Designing a minibinder against a PadR transcription regulator

The target is a bacterial protein containing a PadR transcription regulator N-terminal domain.

Target sequence: MRTWVTQLRKGLVEFCVLKVLSRGESYGYQIVQSLRVLEELTVTESTVYAVLTRLGKDGCLQVRAAPSPDGPPRRYFSLTALGRRRLTEMNAYWNDLVAAIDLLGDREMGNGK

Starting binder sequence: DDRPVEELSESERNELYLSLIDGMEEEGVDDAEEMFDFLEERGAKTFDEFFELAEEYVEQKLQ

In silico complex, binder last:
């Protein structure tokens, strides 16, 4: 049986990646490091790349290749207008959802006893 | 190639992940996040293990 955290992770990683990129362009390793604050979600580098690929296919990301002195060119990701719109919608939904869930729990769990 | 993934360069890891995703999609399978979860659950560590388990995942999705 999977933990509820594992199931929650799949939806949250995309949201978090969009939030990181809203601050400016970034590359895969840097995005992974930015997500370290979410240790409970155990986000792996492979998962970040899967999410980045899907967001790119959805038209939410731009990719810019830049020279790297120590190896092959590094890929920098940034949000398109569509990506920014998706993030705005996810933020709004997230805030509404959290508020609704908190209210439901308080009414059902706290007030019932 | 039996090198652990963490011994690969950033560029090599990037190409590994993208190659697995491309290969999965060529077969008509479209959930890369589920694929990588499958690999992690089975303890994939090396370049070869990632490819072997990704192939297994795709076969399961296709029957």
């Amino acid at each position: 049986m999977r933990t509820w955290v594992t199931q929650l992770r799949k939806g949250l990683v995309e949201f978090c990646v969009l939030k990181v990129l809203s601050r400016g362009e970034s590359y895969g390793y840097q995005i992974v490091q930015s997500l370290r604050v979410l240790e409970e979600l155990t986000v792996t580098e492979s998962t970040v790349y899967a999410v980045l690929t899907r967001l790119g296919k959805d038209g939410c990301l731009q990719v810019r290749a830049a020279p790297s002195p120590d190896g092959p060119p590094r890929r920098y990701f940034s949000l398109t207008a569509l990506g920014r719109r998706r993030l705005t919608e996810m933020n709004a939904y997230w805030n509404d959802l959290v508020a609704a869930i908190d209210l439901l729990g308080d009414r059902e769990m706290g007030n019932g006893k | 190639d039996d090198r652990p993934v963490e011994e690969l360069s950033e560029s090599e890891r990037n190409e590994l992940y993208l190659s697995l995703i491309d290969g999965m999609e060529e077969e008509g399978v479209d959930d890369a996040e589920e694929m990588f979860d499958f690999l992690e659950e089975r303890g994939a560590k090396t370049f070869d293990e990632f490819f072997e388990l990704a192939e297994e995942y795709v076969e399961q999705k296709l029957q």

All structures and binding outcomes here are computed predictions, and none has been measured.

Trial 1. The D37->Q variant's predicted engagement with the target likely remains steady. In the binder's second helix, D37 forms a salt bridge with target R9. Glutamine is polar but uncharged, so it gives up that bridge and only grazes target T6 and K10. This charge pair appears dispensable, and the starting design remains the running best.

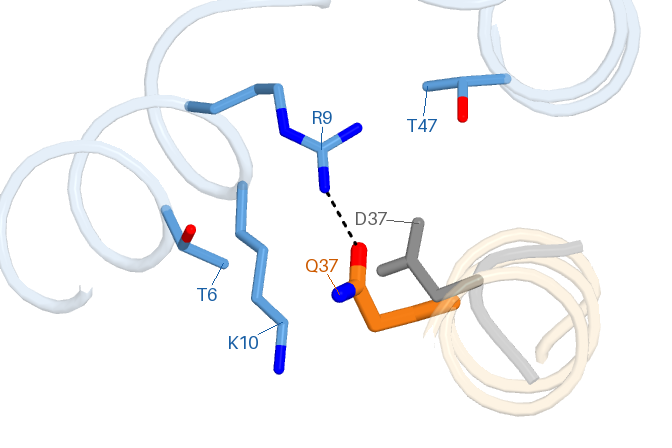
D37->Q near target T6, R9, K10 and T47, with the old side chain in gray, the new one in orange and target residues in blue. Only one of the repeated predictions is pictured each time, with dashes for its possible hydrogen bonds; the description keeps to bonds found in a majority of the models.

Trial 2. If you make R13->L in this binder, predicted binding goes down. R13, in the first helix, lies against target E45 and forms a salt bridge with it. Leucine has neither the reach nor the positive charge of arginine, and the variant cannot be placed reliably on the target. The pairing with E45 probably matters, so R13 stays.

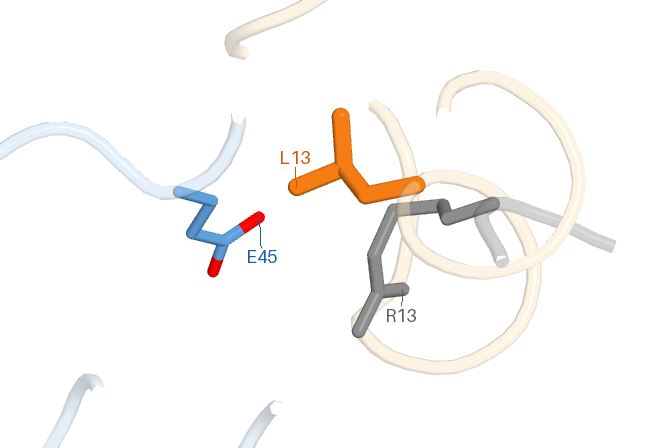
R13->L beside target E45.

Trial 3. The binder is changed by Y17->L, and what follows for modelled binding is impairment. Y17, one turn along from R13, hydrogen bonds to target E45 and rests against E45, S46 and Y49. Leucine is hydrophobic but lacks both the broad ring and the hydrogen bond donor. No dependable binding arrangement emerges, which suggests that nonpolar character alone is insufficient here. Tyrosine is retained.

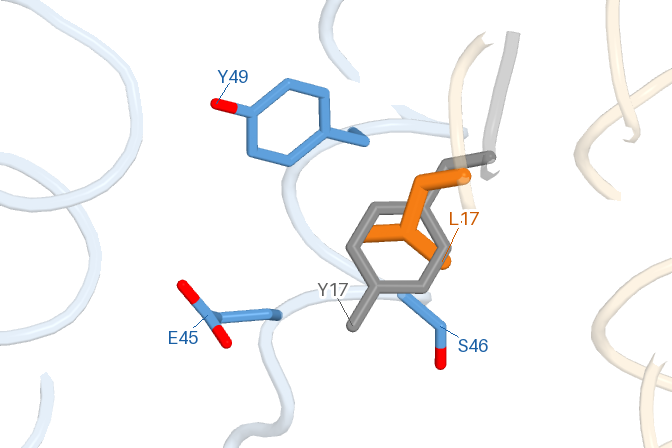
Y17->L with target E45, S46 and Y49.

Trial 4. Variant Y17->N is predicted to behave as a compromised binder. Asparagine can donate a hydrogen bond, but it is probably too short to reach target E45 as tyrosine does, and it offers little surface to target S46 and Y49. Its position on the target is again uncertain, and the mutation is dropped.

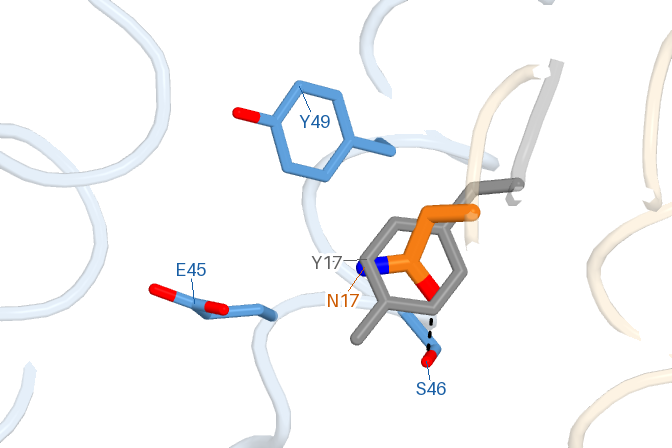
Y17->N with target E45, S46 and Y49.

Trial 5. The expected effect of E33->K on affinity is detrimental. From the second helix, E33 contacts target V51 and forms a salt bridge with target R54. Lysine would put a positive charge next to that arginine, turning attraction into repulsion. This is a plausible cause, although the modelled complex is too uncertain to show it. E33 stays.

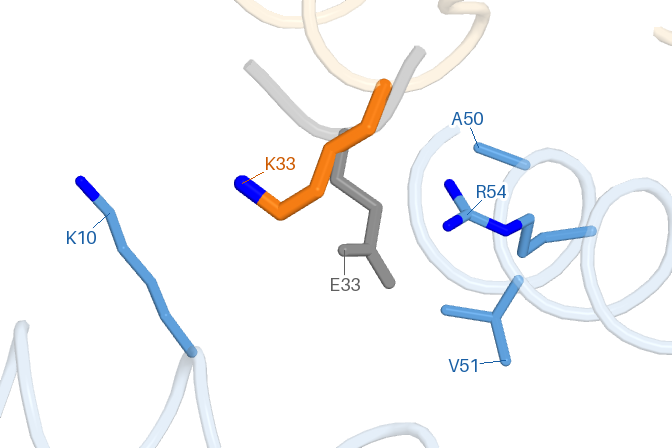
E33->K among target K10, A50, V51 and R54.

Trial 6. According to the structural model, Y17->K sharply decreases binding. In principle lysine could pair with target E45, yet the variant finds no convincing placement. Like leucine and asparagine, it lacks a flat ring to lay against target S46 and Y49, and an opposite charge apparently cannot make up for that. The starting design is still the running best.

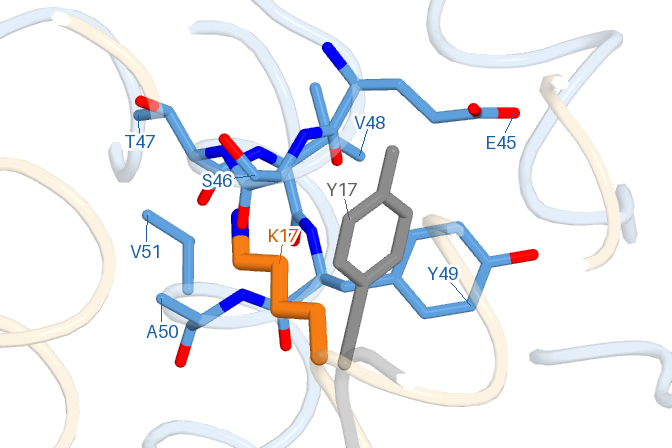
Y17->K laid onto the earlier design's pose, with target residues E45 through V51.

Trial 7. The E10->K variant's predicted engagement with the target likely fades, and by a large margin. E10, early in the first helix, forms a salt bridge with R74 on a target strand. Reversing the charge would remove that attraction and bring two positive groups together, which may explain why no reliable complex is obtained. Glutamate is kept.

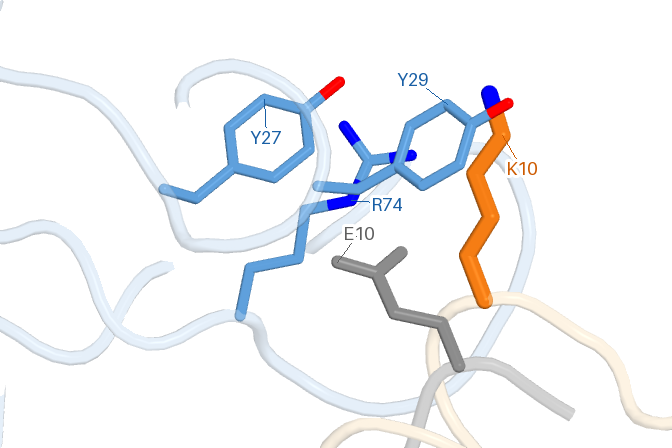
E10->K near target Y27, Y29 and R74.

Trial 8. If you make Y17->W, predicted binding goes up. Tryptophan preserves the hydrogen bond to target E45 and the packing against E45, S46 and Y49. Elsewhere, binder E40 gains a hydrogen bond to target T44. Of the residues tried at position 17, only tyrosine and tryptophan combine an aromatic ring with a donor, and the larger ring may cover the same patch more fully. This variant becomes the running best.

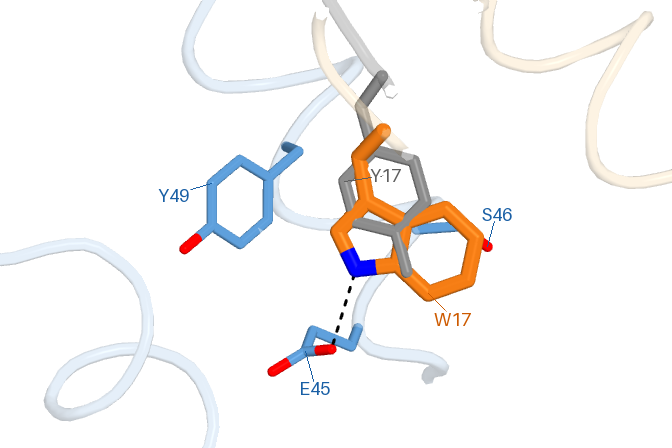
Y17->W against target E45, S46 and Y49.

Trial 9. The running best is changed by F36->Y, and what follows for modelled binding is severe impairment. F36, in the second helix, sits against target S46 and A50. Tyrosine adds only a hydroxyl, yet the binder no longer settles into a trustworthy position. The hydroxyl may be awkward to accommodate in this particular design, but the contacts do not establish a cause. F36 stays.

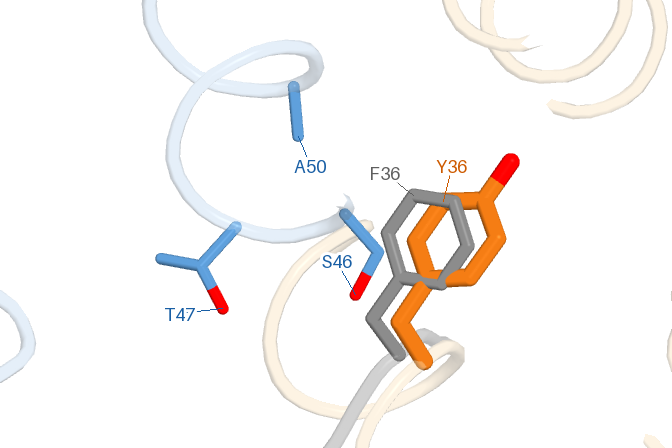
F36->Y near target S46, T47 and A50.

Trial 10. Variant L18->W is predicted to behave as a greatly improved binder. In the first helix, L18 reaches only target Y49. Tryptophan keeps that contact and extends to R75 and F77 on the target's strands, where its broad ring suits both aromatic neighbors and an arginine side chain. Binder D22 also gains a salt bridge with target R75, and binder D30 a backbone hydrogen bond to target K57, while binder N14 loses its packing on Y49. Spanning the target's helix and strands probably seats the whole binder better. The new running best carries W17 and W18.

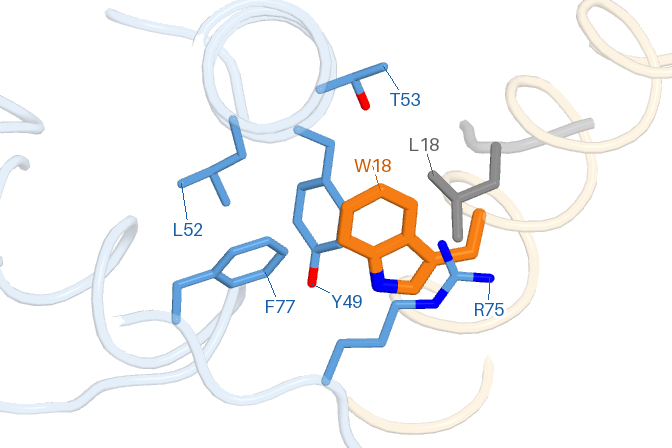
L18->W among target Y49, L52, T53, R75 and F77.

Trial 11. For I21->L, no effect on affinity is expected. In the running best, I21 of the first helix touches target Y49 and T53, whereas its isomer leucine keeps only Y49. Binder R13, N14 and W18 pick up packing on target Y29, Y49 and L52, respectively. Meanwhile, binder E10 and E25 lose their salt bridges to target R74 and K57, and R13 no longer lies against target E45. The gains and losses seem to cancel, and I21 is retained.

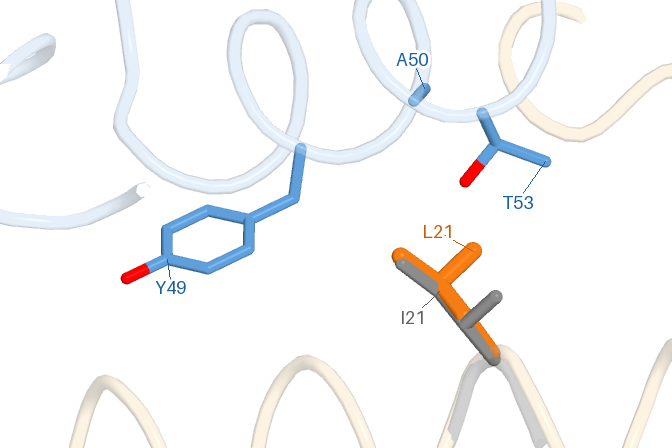
I21->L with target Y49, A50 and T53.

Trial 12. According to the structural model, F36->Y, now made with W18 present, leaves binding essentially unaffected. Tyrosine keeps the contact with target S46 but loses A50, and binder N14 regains packing on target Y49. The designs in this trial and trial 9 differ only at position 18, so W18 may anchor the complex well enough to absorb the change. A mutation's effect can depend on the rest of the binder. With nothing gained, F36 stays.

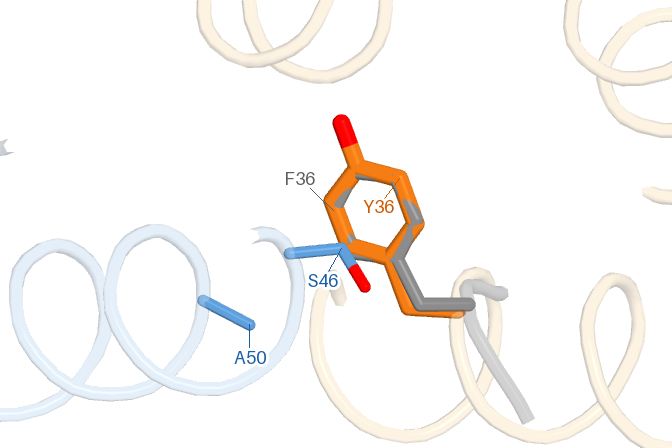
F36->Y in the W18 design, beside target S46 and A50.

Trial 13. The D30->Y variant's predicted engagement likely remains steady. Position 30 lies in the loop between the binder's first two helices, and it makes a backbone hydrogen bond to target K57 both before and after the mutation. A contact made through the main chain can survive a very different side chain, and the added ring finds no partner. The running best is unchanged.

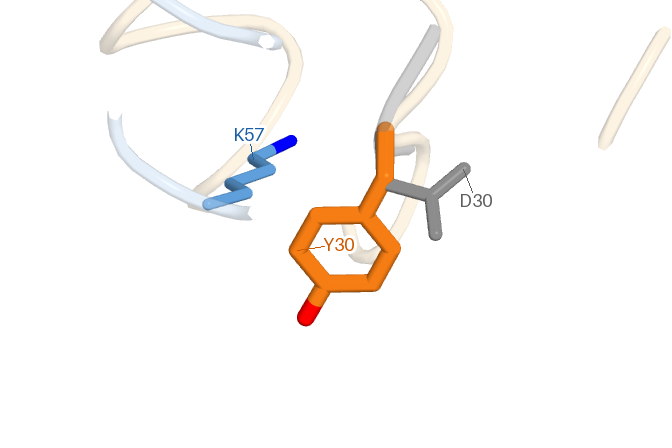
D30->Y near target K57.

Trial 14. If you make F36->M, predicted binding stays put. Methionine, flexible and nonpolar, holds on to target S46 but gives up A50, while binder E40 gains packing against target T44. An aromatic ring at position 36 therefore seems optional once W18 is present. Methionine brings no advantage, however, and is not carried forward.

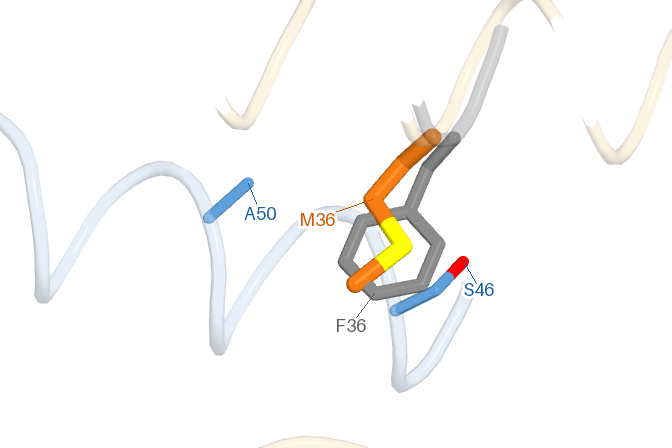
F36->M beside target S46 and A50.

Trial 15. The binder is changed by W18->E, and what follows for modelled binding is impairment. Glutamate still touches target Y49 and R75 and even forms a salt bridge with R75, but it loses F77. Binder N14 regains packing on Y49, while binder E33 loses contact with target V51. Together with the leucine result, this suggests that the site rewards broad aromatic coverage more than a matching charge. W18 stays.

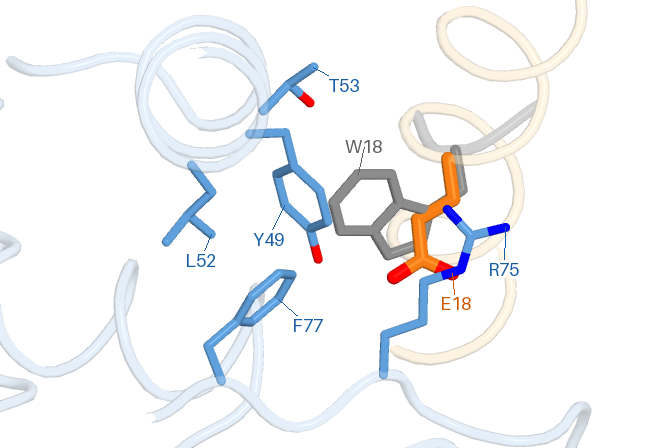
W18->E among target Y49, L52, T53, R75 and F77.

Trial 16. Variant N14->R is predicted to behave as an improved binder. In the running best, N14 of the first helix hydrogen bonds to target Y49. The longer arginine trades this for contacts with a target loop, hydrogen bonding to S68 and the backbone of P72 and lying along P72 and the nearby R74. Binder S11 also gains a hydrogen bond to the backbone of target D70. R14 brings a like charge close to R74, but the hold on the loop apparently outweighs any repulsion. The mutation joins the running best.

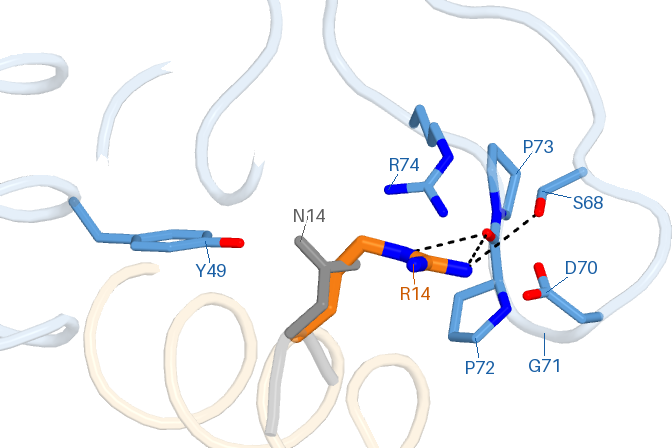
N14->R with target Y49, S68, D70, G71, P72, P73 and R74.

Trial 17. For A32->S, no effect on affinity is expected. A32, at the start of the second helix, rests against target A50, and serine does the same. Both are small, and the added hydroxyl makes no new interaction with the target. Alanine is retained.

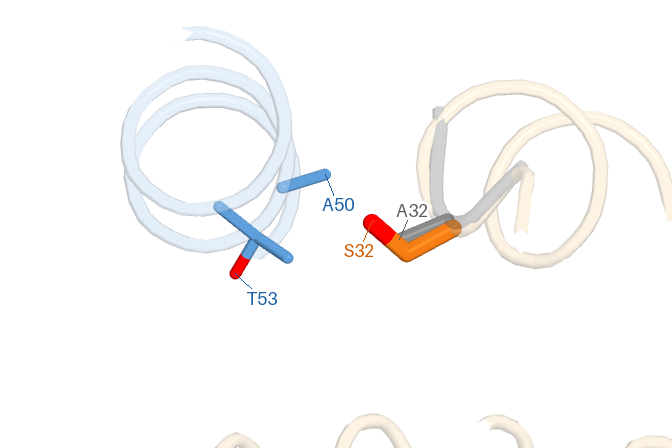
A32->S near target A50 and T53.

The best design overall is that of trial 16, carrying N14->R + Y17->W + L18->W. It is predicted to bind far better than the starting design, and its interface is modelled with confidence.

Final binder sequence: DDRPVEELSESERRELWWSLIDGMEEEGVDDAEEMFDFLEERGAKTFDEFFELAEEYVEQKLQ

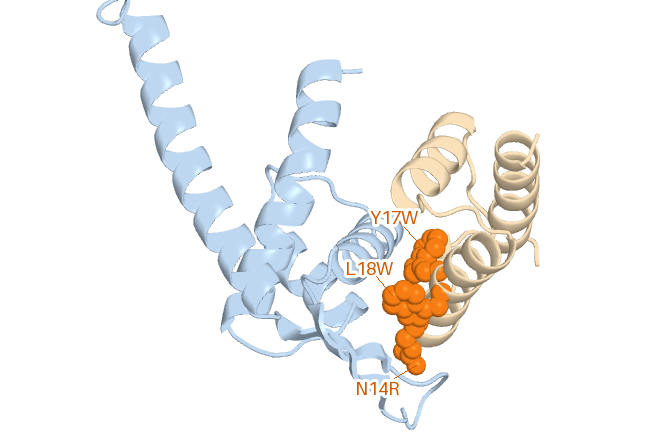
The final complex, with the target in pale blue, the binder in pale orange and the side chains that differ from the start as orange spheres.

The predictions favor an interface built around neighboring tryptophans in the binder's first helix. Position 17 needs a large aromatic side chain that can hydrogen bond to target E45 while covering S46 and Y49. Position 18 benefits most from a broad ring joining target Y49 to R75 and F77. At position 14, arginine supplies the length and donors to reach the target loop at S68 and P72.

Around this core, the predictions favor keeping binder E10 opposite target R74, binder R13 opposite target E45, and binder E33 opposite target R54. There is more freedom at binder positions 30 and 37, and position 21 accepts leucine, position 32 serine, and position 36 methionine or tyrosine, the last only with W18 present. The changes to avoid are charge reversals at 10 and 33, leucine at 13, and nonaromatic replacements at 17 or 18, even when they offer a charge that complements the target.